# A Minibinder Against the C-Terminal Helix of SpoVG

A methionine on the last helix of the bacterial septation protein SpoVG lay at the centre of this binding site, between a patch of phenylalanines and the isoleucines that end the chain. A 64-residue helical minibinder was varied against this surface. Nothing was measured in a laboratory: every structure and every effect described here was computed.

Target sequence: MQVTEVRITLRDEPKLKAFANITFDDSFVIRGLKIINGQKGFFVSMPSRKRIDGSFQDIVHPVSVDLRKHIEDKVLEAFDRKMKEII

Starting binder: GEEEILRRKLARMSEEEKKKFVRDIKRAVREEGVSPEAFMIVMTMIKFFEENGEDELLSLLINQ

Co-folded model of the target and the binder:
């Protein structure tokens, strides 16, 4: 299961730096991933929904460490490429 | 914060200093990738040049 496309939309907010949509195997799209500036640098957050109590719950998530790493690598690579394209 | 400090620094720069800064940040992103600092610098410069009508500098920074 491979990420085959990433689409980045840049944001200018304190922590939220971009939204990402990913396509697996040219066949399945997940929208609403986020690139967040955390204390240890950029990281990728899964699409989430705000619950009635104000907390957030992931709608989807990878269940393996390898897939989580793969998604993060591909999204951050695309974020880097997006910046290089606009400058 | 960091953005405000950078805006004050930009306001003190000559046009030639700004051109060099633009070239240096573009080179850094291309060679080393986008860090949180590089992202902040690029986005702050875009806003600063737009706000101050510095169209030549903006065109140098963003790919047209």
């Amino acid at each position: 299961m491979q990420v085959t496309e990433v689409r980045i939309t840049l944001r200018d907010e304190p922590k939220l730096k971009a939204f990402a949509n990913i396509t697996f195997d040219d066949s399945f799209v997940i929208r609403g991933l986020k690139i967040i500036n955390g204390q240890k640098g950029f990281f990728v957050s899964m699409p989430s929904r705000k619950r009635i109590d104000g907390s957030f719950q992931d709608i989807v998530h990878p269940v393996s460490v390898d897939l989580r790493k793969h998604i993060e690598d591909k999204v951050l690579e695309a974020f880097d490429r997006k910046m290089k394209e606009i400058i | 914060g960091e953005e405000e400090i950078l805006r004050r620094k930009l306001a003190r720069m000559s046009e030639e200093e700004k051109k060099k800064f633009v070239r240096d940040i573009k080179r850094a992103v291309r060679e080393e990738g986008v860090s949180p600092e590089a992202f902040m610098i690029v986005m702050t410069m875009i806003k600063f040049f737009e706000e101050n009508g510095e169209d030549e500098l903006l065109s140098l920074l963003i790919n047209q």

In the starting model, binder Val34 and Phe39 lay against target Phe79 and Met83, and binder Lys26 and Val29 met target Ile87. Each mutant was built from the working design, the best found up to that point, and compared with it.

## The helix face and its surroundings

The paired replacements F39A and I62V were predicted to reduce affinity sharply. Binder Phe39, in helix 3, had rested on target Lys17, Phe42, Phe79 and Met83, while Ile62, in the tail, only grazed target Ile86 and Ile87. The mutant had no reliable binding pose. Loss of the ring was the likelier cause, although neither replacement was tested alone.

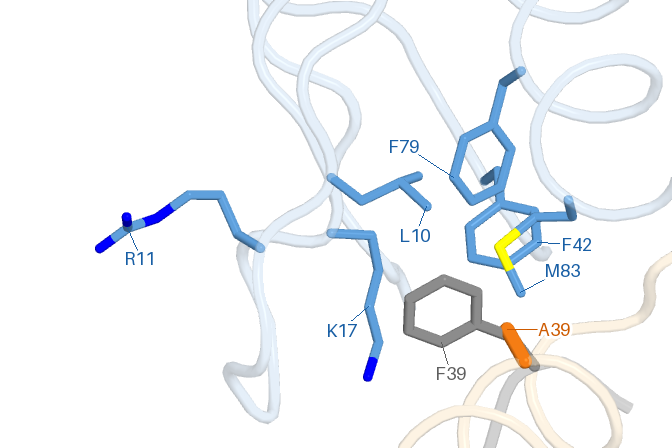
F39A is shown near target Lys17, Phe42, Phe79 and Met83, with the old side chain gray, the new one orange and target residues blue. Here and below, any dashes link polar atoms that lie close in one sampled model; the description keeps to bonds found in a majority of the models.

When E56D was introduced, predicted binding was essentially unchanged. Neither acid made a lasting target contact from this position in binder helix 4, so shortening the side chain presumably mattered little. The starting binder remained the working design.

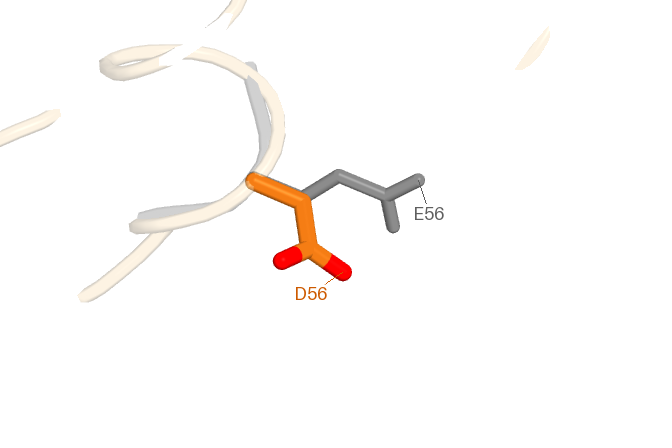
E56D is shown with no target residue close enough to be drawn.

R30F gave a better predicted binder. Arg30, in binder helix 2, had only brushed target Lys84 and Ile87, whereas phenylalanine settled against both. A ring can cover an isoleucine and the hydrocarbon stem of a lysine without bringing like charges together, which may explain the gain. Although binder Asn63 lost a hydrogen bond to the backbone of target Glu85, this mutant became the working design.

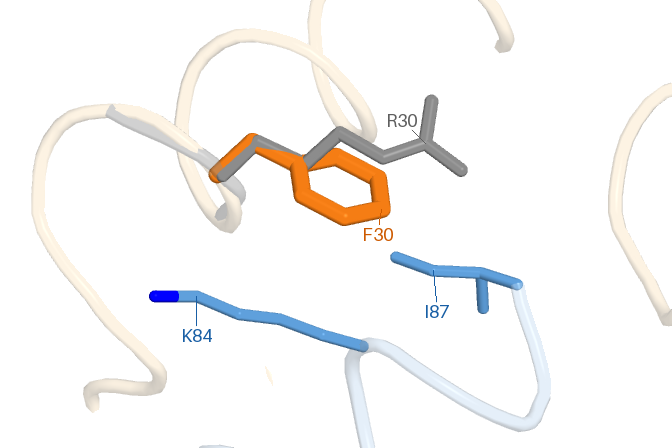
R30F is shown beside target Lys84 and Ile87.

The L61F and I62V replacements together greatly reduced predicted affinity. At the end of binder helix 4, Phe61 leaned on target Ile87, which leucine had scarcely reached, and Val62 remained as peripheral as isoleucine. These contacts did not explain the loss, and the pair was dropped.

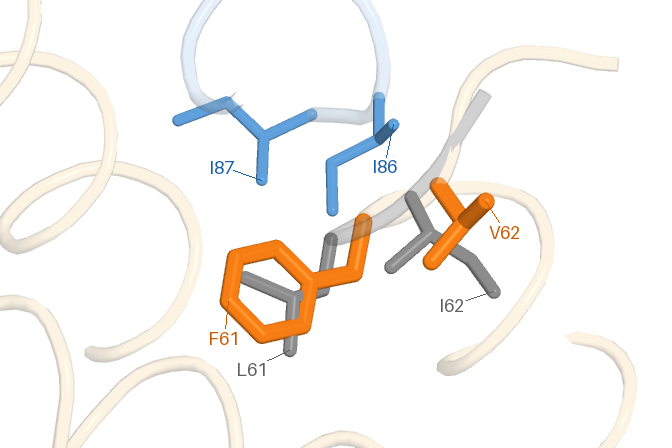
L61F and I62V are shown near target Ile86 and Ile87.

With V34K, modelled binding was severely impaired. Val34, in the loop between binder helices 2 and 3, had nestled against target Phe79, Asp80 and Met83 and formed a backbone hydrogen bond to Asp80. Lysine left no dependable pose, probably because its long, charged side chain suited this largely nonpolar spot poorly, despite the nearby acid.

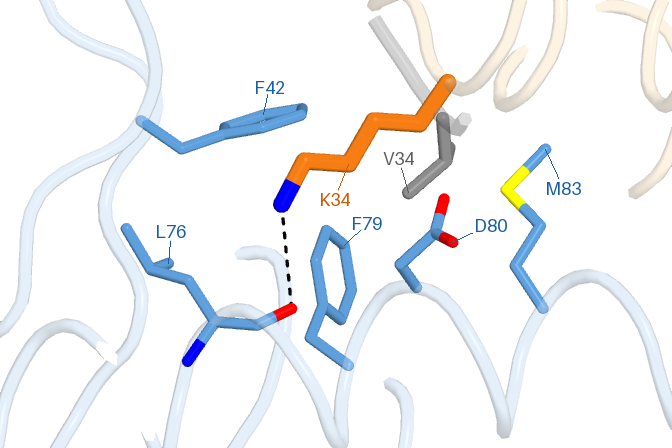
V34K is shown among target Phe42, Phe79, Asp80 and Met83.

F30V produced a worse predicted binder. Valine lost the ring's contact with target Ile87 and only skimmed Lys84. Nonpolar character alone thus seemed insufficient at binder position 30, where reach also appeared to count, and Phe30 stayed.

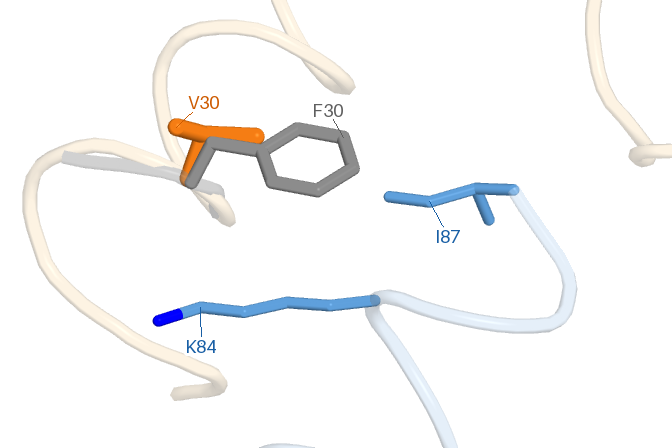
F30V is shown beside target Lys84 and Ile87.

Combining V42I with L61E lowered computed affinity steeply, and no credible pose remained. Val42, in binder helix 3, had touched target Met83, and Leu61 had lain at the fringe of Ile86 and Ile87. Crowding by the larger isoleucine or a new charge near nonpolar residues could each have been responsible.

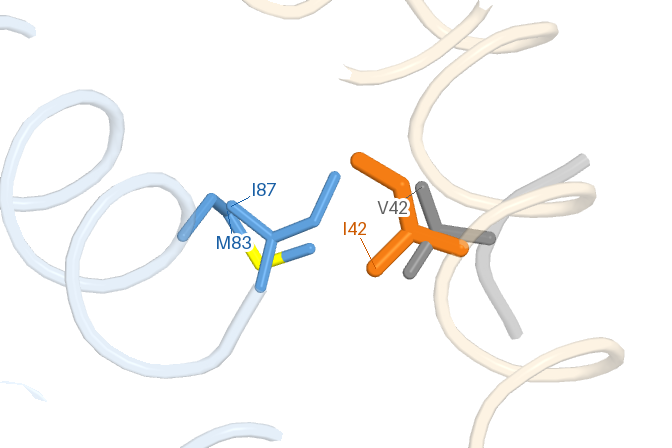
V42I is shown near target Met83 and Ile87.

When A28D and F30H were introduced, predicted binding weakened. Position 28, in binder helix 2, had no persistent target contact in either form. His30 still lay on target Lys84 but exchanged packing on Ile87 for a hydrogen bond to its backbone. Binder Val42 gained contact with Ile87, and Asn63 with target Glu85 and Ile86, yet these additions did not compensate. Either the more polar ring or aspartate, which is poor at sustaining helices, might have been the cause, and neither was kept.

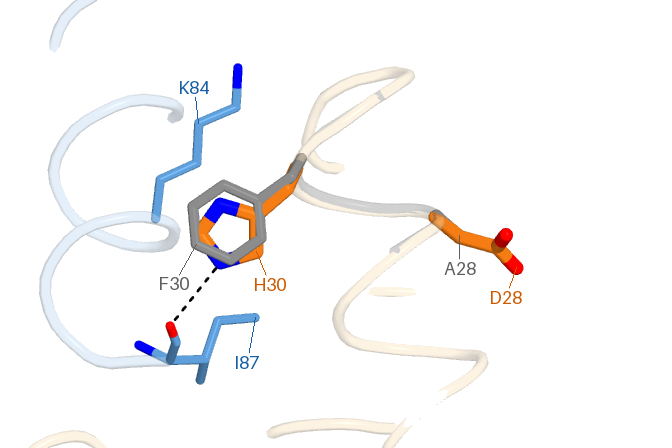
F30H and A28D are shown with target Lys84 and Ile87.

## The chain ends and helix 3

E3R with I62T made a better predicted binder. Glu3, in binder helix 1, had no stable partner, but arginine formed a salt bridge with target Asp12. Thr62, like isoleucine, only grazed target Ile86 and Ile87. The new charge pair was a plausible source of the gain, though it was never isolated, and both replacements entered the working design.

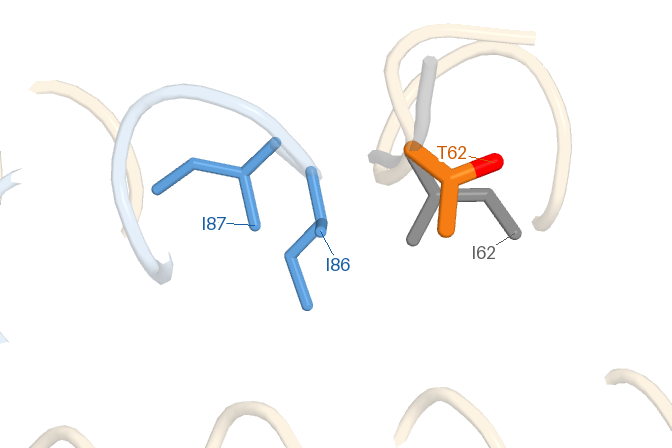
I62T is shown near target Ile86 and Ile87.

The K26E and V42T replacements caused a large fall in predicted affinity and left the pose uncertain. Lys26, in binder helix 2, had lain along target Ile87 and hydrogen-bonded to its backbone, while Val42 had met target Met83. Glutamate could not donate that bond, and threonine put a hydroxyl into a nonpolar contact, so either might have done the damage.

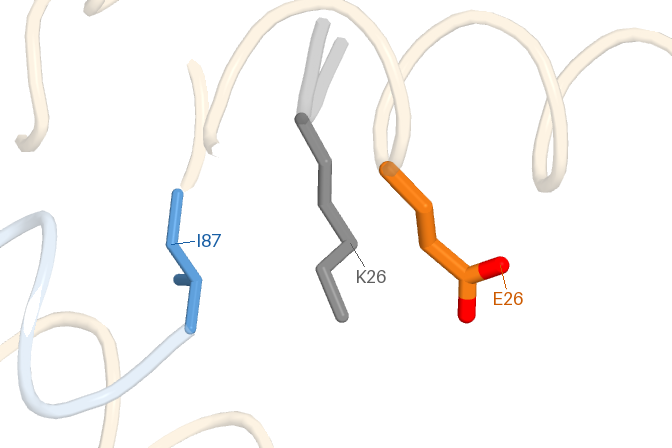
K26E is shown near target Ile87, with the mutant laid onto the earlier design's pose.

With F30V and F39Y together, modelled binding was impaired. Binder Val30 again kept only a faint contact with target Lys84. Tyr39 preserved the ring's packing on target Lys17, Phe42, Phe79 and Met83 and added hydrogen bonds to the backbones of Arg11 and Lys17. Because F30V had been unfavorable alone, the loss could not be assigned to tyrosine. The working design kept both phenylalanines.

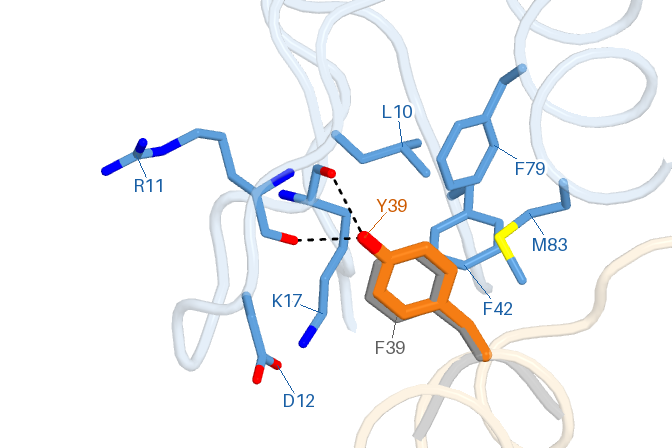
F39Y is shown among target Arg11, Lys17, Phe42, Phe79 and Met83.

T62W gave a much worse predicted binder. Despite its size, tryptophan in the binder's tail made no more than threonine's glancing contact with target Ile86 and Ile87. Its bulk may have disturbed the tail, but the contacts offered no explanation.

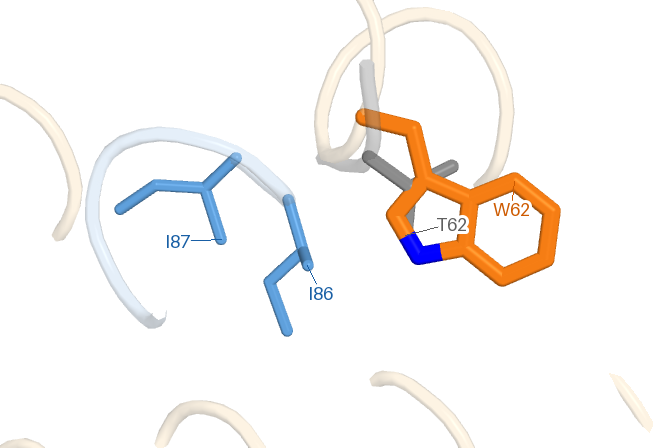
T62W is shown near target Ile86 and Ile87.

The F30Y and F39R pair strongly reduced computed affinity, with no trustworthy pose. Binder Phe30 had covered target Lys84 and Ile87, and Phe39 the patch around Phe79 and Met83. Placing arginine on that nonpolar patch, next to target Lys17, seemed more disruptive than adding a hydroxyl at position 30, although the effects were not separated.

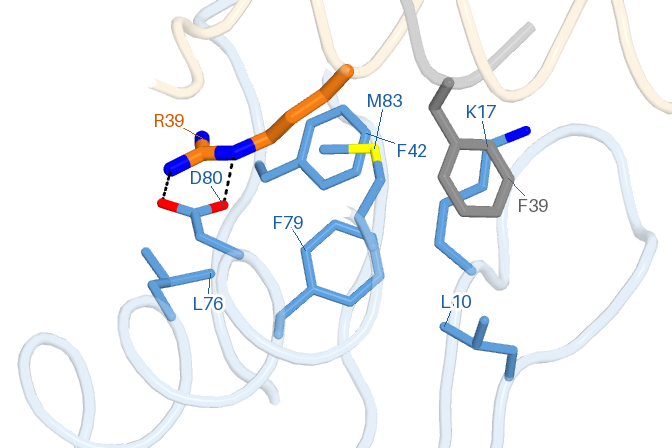
F39R is shown among target Lys17, Phe42, Phe79 and Met83.

## The central loop and the tail

When G33N was introduced, predicted binding deteriorated greatly and the pose became unreliable. Gly33 had made only slight contact with target Asp80, but it directly preceded binder Val34. Glycine allows tight turns and close approaches, so a side chain here may have distorted the loop or obstructed its docking.

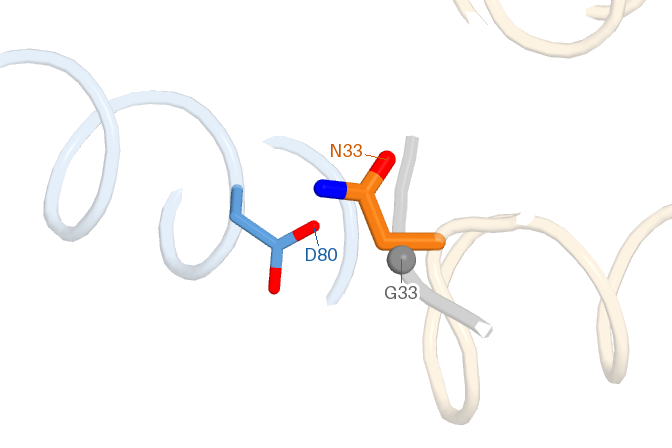
G33N is shown near target Asp80, with the mutant laid onto the earlier design's pose.

V34R with P36Y yielded a far worse predicted binder, again without a convincing pose. In the working design, Val34 touched target Phe42 as well as Phe79, Asp80 and Met83, and Pro36, at the start of binder helix 3, rested on target Asn37 and Phe42. The result echoed V34K, though exchanging a compact proline for tyrosine could also have contributed.

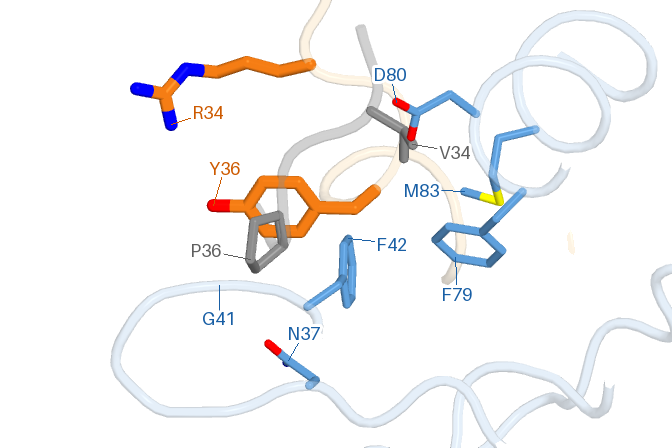
V34R and P36Y are shown near target Asn37, Phe42, Phe79, Asp80 and Met83.

The N63Y replacement reduced predicted affinity. In the working design, binder Asn63 hydrogen-bonded to the backbone of target Glu85, packed against Ile86 and shared a main-chain hydrogen bond with it. Tyrosine retained only the main-chain bond, suggesting that its rigid ring fitted the target's terminus poorly. Asparagine was retained.

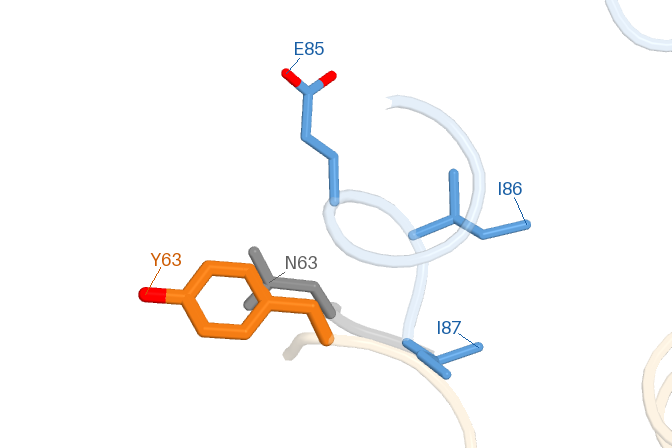
N63Y is shown beside target Glu85, Ile86 and Ile87.

With V34I and N63R, predicted binding improved. Binder Ile34 kept valine's contacts with target Phe42, Phe79, Asp80 and Met83, including the backbone hydrogen bond, and perhaps filled the space more fully. Arg63 gave up the bond to target Glu85 but held on to Ile86, packed against Ile87 and hydrogen-bonded to its backbone. Neither could be credited separately, and both were carried forward.

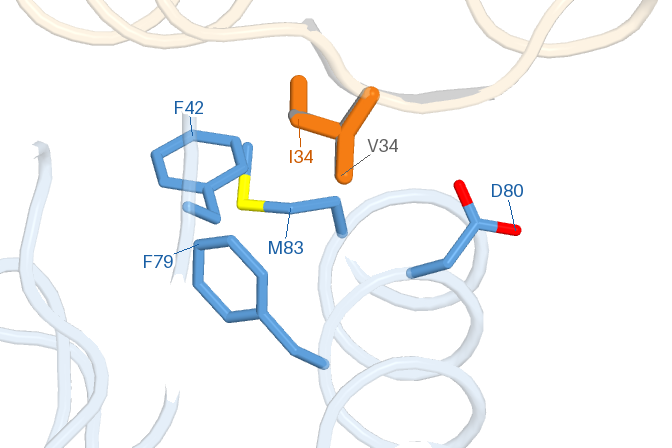
V34I is shown among target Phe42, Phe79, Asp80 and Met83.

## What the site favored

This last mutant was the best overall. It carried E3R, R30F, V34I, I62T and N63R, had a confidently modelled interface, and was predicted to bind far better than the starting design.

Final binder: GEREILRRKLARMSEEEKKKFVRDIKRAVFEEGISPEAFMIVMTMIKFFEENGEDELLSLLTRQ

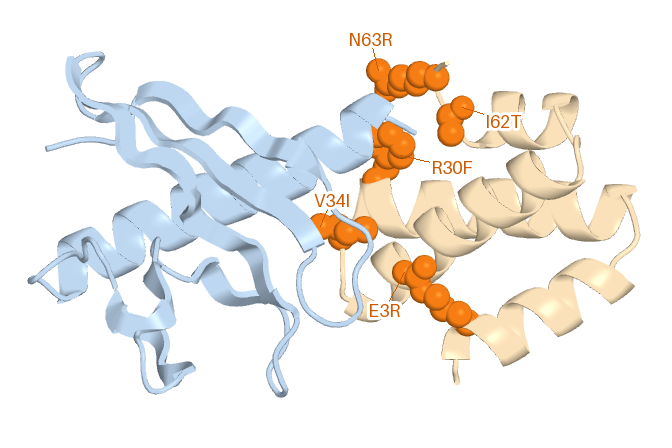
The final complex is shown with the target pale blue, the binder pale orange and side chains that differ from the start as orange spheres.

The predictions favored a nonpolar core over target Phe42, Phe79 and Met83, with a branched hydrocarbon at binder position 34, an aromatic ring at 39, and Pro36 and Val42 alongside. Target Lys84 and Ile87 were best covered by Phe30, supported by Val29 and Lys26. At the edges, the favored design placed Arg3 and Met43 against target Asp12, and Arg63 along Ile86 and Ile87.

The models argued against a positive charge at binder position 34, shrinking Phe30 to valine, replacing Gly33 with asparagine, and putting large rings at 62 or 63. With less certainty, because these replacements came in pairs, they also discouraged removing the ring at 39, making 26 acidic, and altering Pro36, Val42 or Leu61.